Scientist: The target is glutamyl-tRNA amidotransferase from the Parcubacteria group, possibly just one domain: MLKQRVLSDIKDAMKSGDQNKVGVLRLVSSAIKNKEIEMKPKLGDSEMPEDMVLAVIMMEAKKRKEAIEIFKQGGRNDLAEKEQMELAIIQGYLPQQLSKEEVEKEIEKILGDNLLAGNFGLAMKEVMKSLKGKADGSLVGEILKKKFSSNESR

The starting nanobody, numbered sequentially, is: QVQLQESGGGLVQTGGSLRLSCKASGRTSNIFFMAWSRQAPGKQREFVASIDLSDGSTYYSGSVKGRFTVSRDNAKETVYLQMNDLKPEDSAVYYCAAIQKDSYGGYTRYTLYWGRGTQVTVSS

Modelled complex:
Amino acid sequence: MLKQRVLSDIKDAMKSGDQNKVGVLRLVSSAIKNKEIEMKPKLGDSEMPEDMVLAVIMMEAKKRKEAIEIFKQGGRNDLAEKEQMELAIIQGYLPQQLSKEEVEKEIEKILGDNLLAGNFGLAMKEVMKSLKGKADGSLVGEILKKKFSSNESR
Amino acid sequence: QVQLQESGGGLVQTGGSLRLSCKASGRTSNIFFMAWSRQAPGKQREFVASIDLSDGSTYYSGSVKGRFTVSRDNAKETVYLQMNDLKPEDSAVYYCAAIQKDSYGGYTRYTLYWGRGTQVTVSS
């Protein structure tokens, strides 16, 4: 679904002469293909799961955010603006990202009084099922670990 | 892959000087931008200085401007941070960063690498 959309949008961008969009989406497509090759021993002939395709696209976005920050801090707003344009293209394939506060609220909403009897793994799985593509998994894990530590001290 | 190694940290008195080095190794030919950041305990990492390796232009944070100078060697594989008139608030782990650019059919991708850091301690 996402992979096919990326491939289709490359064709459309070529027809419209949008060289920057073509370049960005070709790198995204290449990242997806590289992940498929990496996962082939585990997946065999199975298609990559959609949430894994989404995670690849999320990583490409994260790489650009990091570069943007260094460029801005180093007085290179021209390069940061270019990277922001490219980031915006990538973000078009992602759901709207949640802030840390929004992630905390969603975790409380999902788990509420049903902390799944203190099973961190099951709680993480349930939370990520709802939040996939909207938040960084390491952020979610950090927040969840904090909540489980607080409950244990009670 | 690019590896960055900082050196030259240590203990120095207030008002003293140190010179940090950052050597890049591995696939270094497309590194075009290098920077120094620092992190004191319990604080966020903060930008210190940067250099564009193509033309030598530099940029400094307000807290170090006039006291610190970033420079490069002719091979553009080593970047230096000359730190003068050091103050206790300059105490931190100093990290080198490098940005490599790669071209793909007219499109440019930037990759950020960080070093492991070198400790600078400025005593009163």
């Amino acid at each position: 679904m996402l992979k096919q959309r990326v491939l289709s949008d490359i064709k459309d961008a070529m027809k419209s002469g949008d060289q920057n969009k073509v370049g960005v989406l070709r790198l995204v497509s290449s990242a997806i293909k590289n992940k498929e090759i990496e996962m082939k021993p585990k997946l065999g002939d199975s298609e990559m799961p959609e949430d894994m395709v989404l995670a690849v696209i999320m990583m490409e976005a994260k790489k650009r955010k990091e570069a943007i920050e260094i460029f801005k801090q180093g007085g290179r707003n021209d390069l940061a603006e270019k990277e922001q344009m490219e980031l915006a293209i990538i973000q078009g394939y992602l759901p709207q990202q949640l802030s840390k506060e929004e992630v905390e609220k969603e975790i409380e909403k999902i788990l509420g009084d049903n902390l799944l009897a203190g099973n961190f793994g099951l709680a993480m799985k349930e939370v990520m099922k709802s939040l996939k593509g909207k938040a960084d998994g390491s952020l979610v894990g950090e927040i969840l670990k904090k909540k489980f530590s607080s409950n244990e001290s009670r | 892959q690019v590896q960055l190694q900082e050196s030259g940290g240590g203990l120095v008195q207030t008002g003293g000087s140190l010179r940090l080095s950052c050597k890049a190794s591995g696939r270094t030919s497309n590194i075009f931008f290098m920077a120094w950041s620092r992190q004191a305990p319990g604080k966020q990492r903060e930008f210190v200085a940067s250099i564009d390796l193509s033309d030598g232009s530099t940029y400094y944070s307000g807290s170090v401007k006039g006291r610190f100078t970033v420079s490069r060697d002719n091979a553009k594989e080593t970047v230096y941070l000359q730190m003068n008139d050091l103050k206790p608030e300059d105490s931190a782990v100093y990290y080198c960063a490098a940005i490599q650019k790669d071209s793909y059919g007219g499109y440019t991708r930037y990759t950020l690498y960080w070093g492991r850091g070198t400790q600078v301690t400025v005593s009163s």

All structures and binding outcomes here are predicted rather than measured.

The first mutant changes the binder's CDR3: R to Y at position 109 and T to L at position 111. How does it fare?

Colleague: Predicted affinity is higher, so it becomes the parent. R109 lay against target L27 and paired with E60, but sat near the target's positive R64. Y109 keeps the L27 contact without the charge, and binder Y104 gains target R26. Position 111 makes no lasting contact either way. Relieving repulsion may help, but neither edit is tested alone.

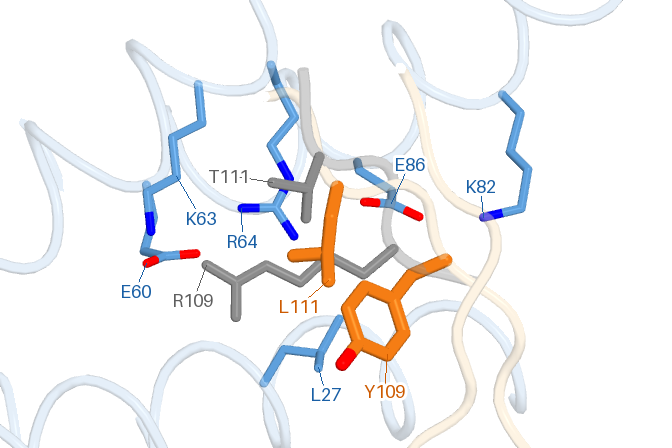
R to Y at position 109 and T to L at position 111 near target L27, E60 and R64, with old side chains gray, new ones orange and target residues blue. Dashes in these pictures mark polar contacts in a single prediction; the text counts only contacts that most of the models share.

Scientist: What about L to A at position 112, also in CDR3?

Colleague: That mutant ranks worse. Leucine rests on target E66, A67 and I70, whereas alanine falls short of I70. Binder W114 also loses its hydrogen bond to target E66. Contacts gained elsewhere apparently don't make up for the smaller side chain.

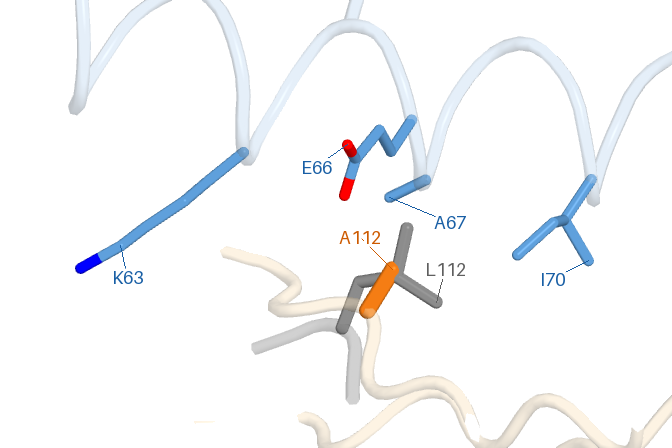
L to A at position 112, beside target E66, A67 and I70.

Scientist: And Y to E at position 109?

Colleague: It is expected to be a weaker binder. Glutamate still touches target L27, but brings negative charge near target E60, and binder W114's hydrogen bond goes. With opposite charges nearby on the target, a neutral residue may suit this spot best.

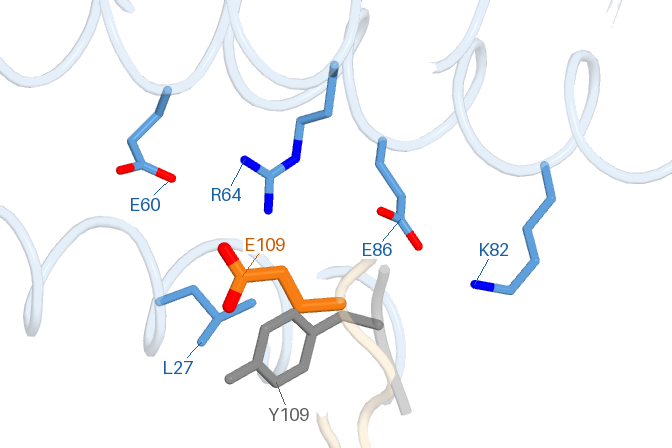
Y to E at position 109, near target L27, E60 and R64.

Scientist: Suppose we combine S to H at position 50, in CDR2, with Y to N at position 107, in CDR3?

Colleague: The modelled interface deteriorates. Y107 covers target G23, V24 and L27 and hydrogen-bonds to E86, while asparagine only grazes Q19 and N20. Position 50 stays marginal, brushing target G74 before and Q73 and G74 afterward. Losing the ring is a plausible cause, though the edits can't be separated.

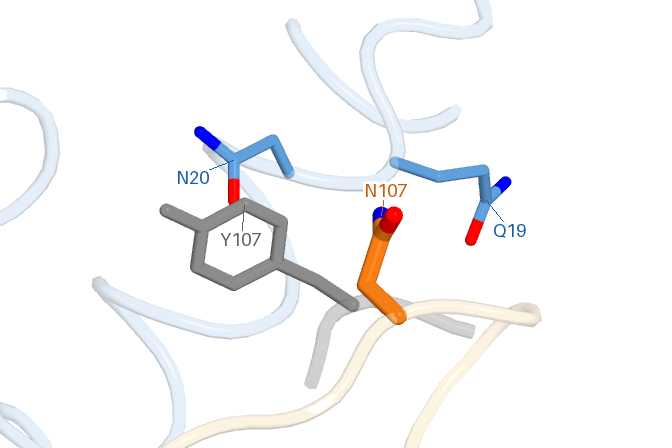
Y to N at position 107 near target Q19 and N20, with the old binder overlaid on the new pose.

Scientist: What does F to S at position 32, in CDR1, do?

Colleague: By the model, it makes binding less likely. Phenylalanine sits against target F71 and L79. Serine holds neither, and binder F33 loses F71 too. A small polar group probably leaves this hydrophobic patch poorly covered.

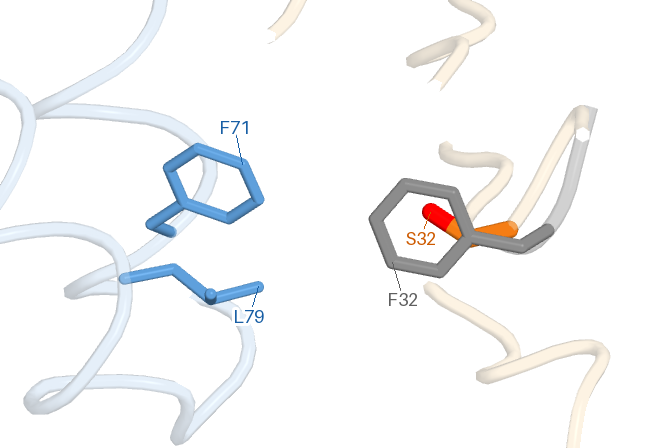
F to S at position 32, beside target F71 and L79.

Scientist: How about two CDR3 edits, I to D at position 99 and Y to P at position 109?

Colleague: Predicted affinity is far lower. Aspartate, like isoleucine, meets target F71, but puts a charge against that ring and near the target's acidic E83. Proline retains target L27, while binder Y107 loses it. Misplaced charge and a constrained loop could both contribute.

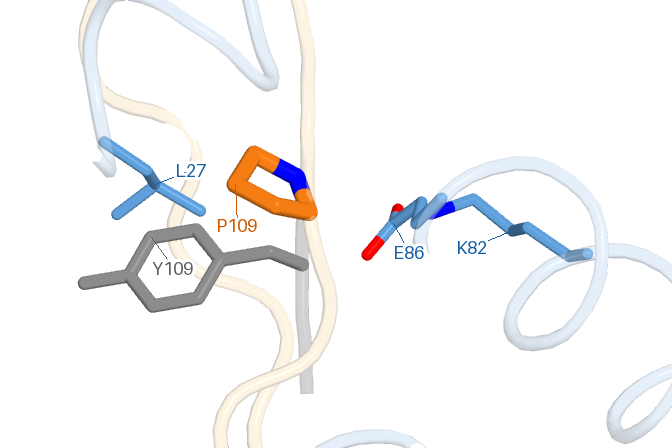
Y to P at position 109, near target L27, K82 and E86.

Scientist: And Y to G at position 109 with Y to F at position 110?

Colleague: This pair ranks worse than the parent. Glycine gives up target L27 and may loosen the loop. F110 keeps the tyrosine's contacts with target F71, L79 and E83, but not K82. This mutant alone can't apportion the loss.

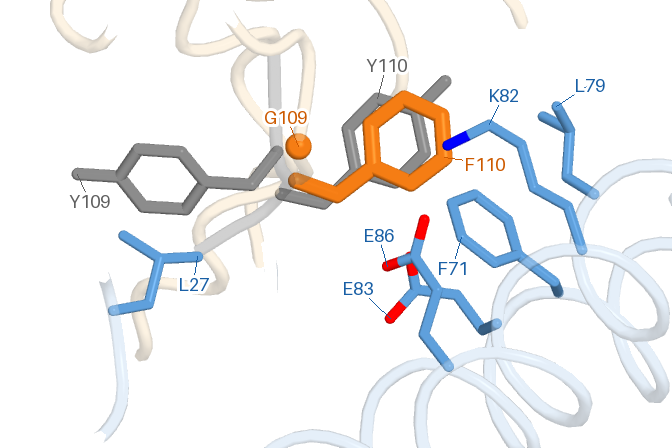
Y to G at position 109 and Y to F at position 110, near target L27, F71, L79 and K82.

Scientist: What happens with I to L at position 99 plus Y to Q at position 107?

Colleague: A weaker binder is expected. Leucine preserves the contact with target F71. Glutamine keeps target G23 and the hydrogen bond to E86, but loses V24 and L27, and binder W114's bond to target E66 disappears. Tyrosine's broad ring may matter beyond its hydrogen bond, although neither edit is isolated.

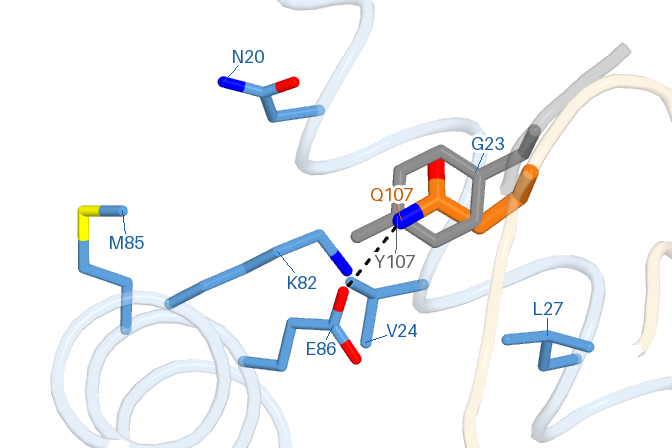
Y to Q at position 107, among target G23, V24, L27 and E86.

Scientist: What about Y to W at position 110?

Colleague: It ranks about the same, so the parent stays. Both rings touch target F71, L79, K82 and E83, while binder F32 loses L79. The larger ring seems to fit without adding anything.

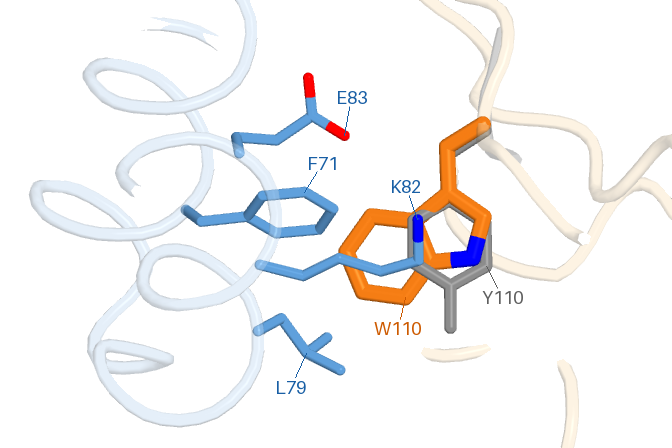
Y to W at position 110, against target F71, L79, K82 and E83.

Scientist: And I to F at position 99?

Colleague: The modelled interface improves, and this mutant is the new parent. Isoleucine reaches only target F71, whereas phenylalanine spans A67, I70 and F71. Binder L112 gives up A67 and I70, and Y110 loses target E83. One ring probably covers this nonpolar helix face more effectively.

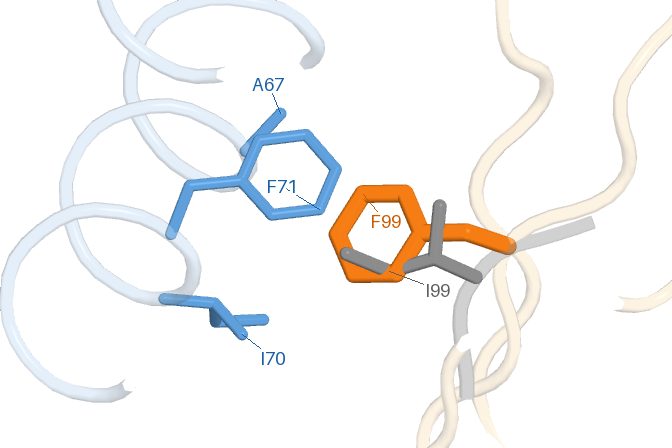
I to F at position 99, against target A67, I70 and F71.

Scientist: On that parent, what does Y to F at position 109 do?

Colleague: Predicted affinity is essentially unchanged, and we keep tyrosine. Either ring leans on target L27, so the hydroxyl looks dispensable.

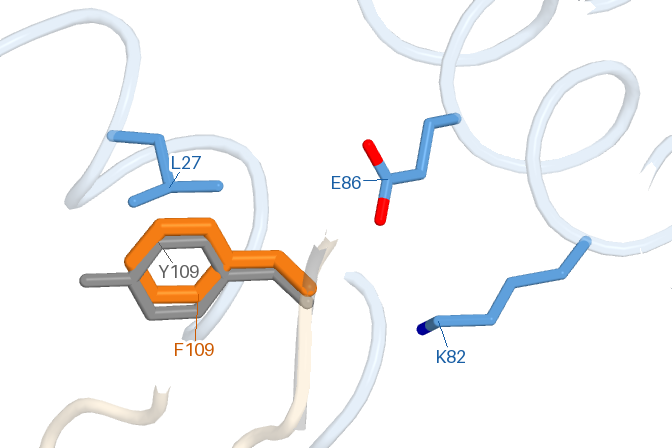
Y to F at position 109, beside target L27.

Scientist: And Y to F at position 110 by itself?

Colleague: The mutant ranks level with the parent, which stays. Target F71, L79 and K82 remain in contact. This suggests glycine at 109 was the costly half of the earlier pair, though the parent has since changed.

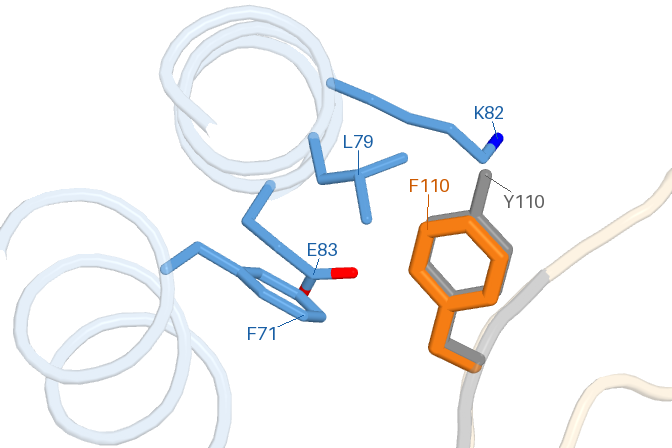
Y to F at position 110, beside target F71, L79 and K82.

Scientist: How does L to Y at position 112 fare?

Colleague: It is less likely to bind, by the model. Leucine now touches only target E66. Tyrosine keeps that, hydrogen-bonds to it and reaches K63, so the contacts don't explain the decline. With alanine also ranking worse, a medium-sized side chain may fit best.

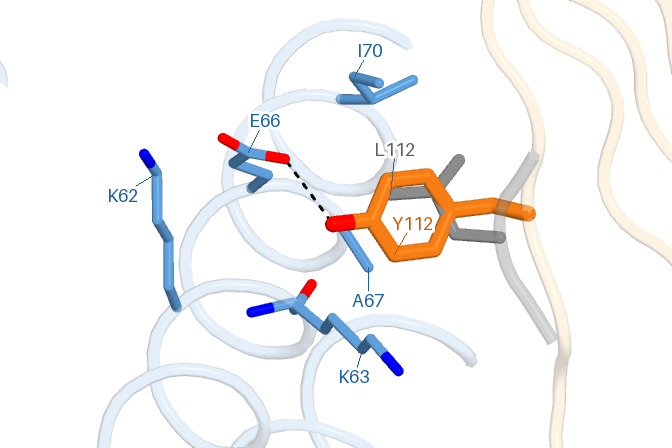
L to Y at position 112, near target K63 and E66.

Scientist: What about F to L at position 33, in CDR1?

Colleague: The modelled interface is about as good, and the parent is retained. Phenylalanine lies against target F71, G74 and R76, while leucine merely skims R76 and L79. Binder L112 regains target A67. Despite its contacts, this ring appears replaceable.

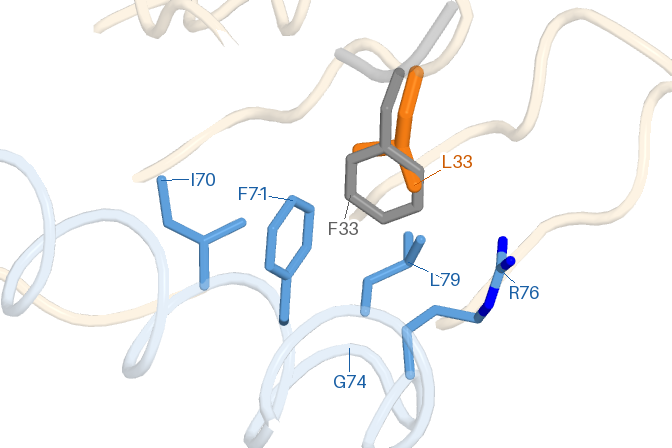
F to L at position 33, near target F71, G74, R76 and L79.

Scientist: And F to V at position 99 with Y to E at position 109?

Colleague: Predicted affinity is lower. Valine keeps target F71 but loses A67 and I70. Glutamate retains target L27 and forms salt bridges with K63 and R64, yet again sits near E60. Binder Y107 and W114 lose hydrogen bonds to target K82 and E66, respectively. Both edits may cost something, judging by the earlier single edits at these positions.

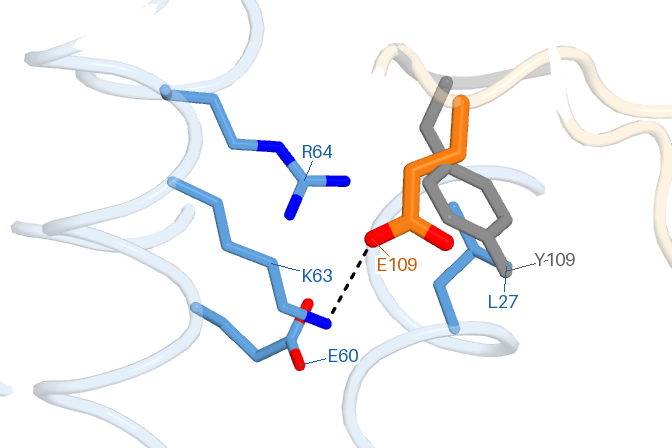
Y to E at position 109 near target L27, E60, K63 and R64, with the old binder overlaid on the new pose.

Scientist: Which design comes out best overall?

Colleague: The one carrying I to F at position 99, R to Y at position 109 and T to L at position 111. It ranks far better than the start, with a confidently predicted interface: QVQLQESGGGLVQTGGSLRLSCKASGRTSNIFFMAWSRQAPGKQREFVASIDLSDGSTYYSGSVKGRFTVSRDNAKETVYLQMNDLKPEDSAVYYCAAFQKDSYGGYTYYLLYWGRGTQVTVSS

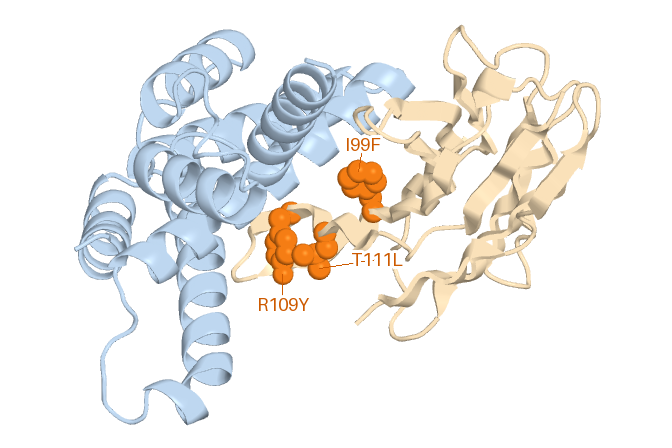
The final complex, with the target pale blue, the binder pale orange and side chains that differ from the start as orange spheres.

Scientist: So what does this target want from a binder?

Colleague: The predictions favor aromatic coverage of its hydrophobic helix surfaces. Binder F99 covers target A67, I70 and F71, while F32 and a ring at 110, whether Y, F or W, meet target L79. Binder Y107 lies across target G23, V24 and L27 and hydrogen-bonds to K82 and E86. Position 109 does best with a neutral ring against target L27, and 112 with leucine, while 33 accepts F or L.

Binder D52's salt bridge to target R76, W114's hydrogen bond to target E66, and the contacts of F47 and Y59 around target G74 complete the site, though those positions are never varied.

The predictions argue against serine at 32, alanine or tyrosine at 112, and glutamate at 109. On the weaker evidence of paired edits, they also discourage losing the ring at 107, aspartate or valine at 99, and glycine or proline at 109.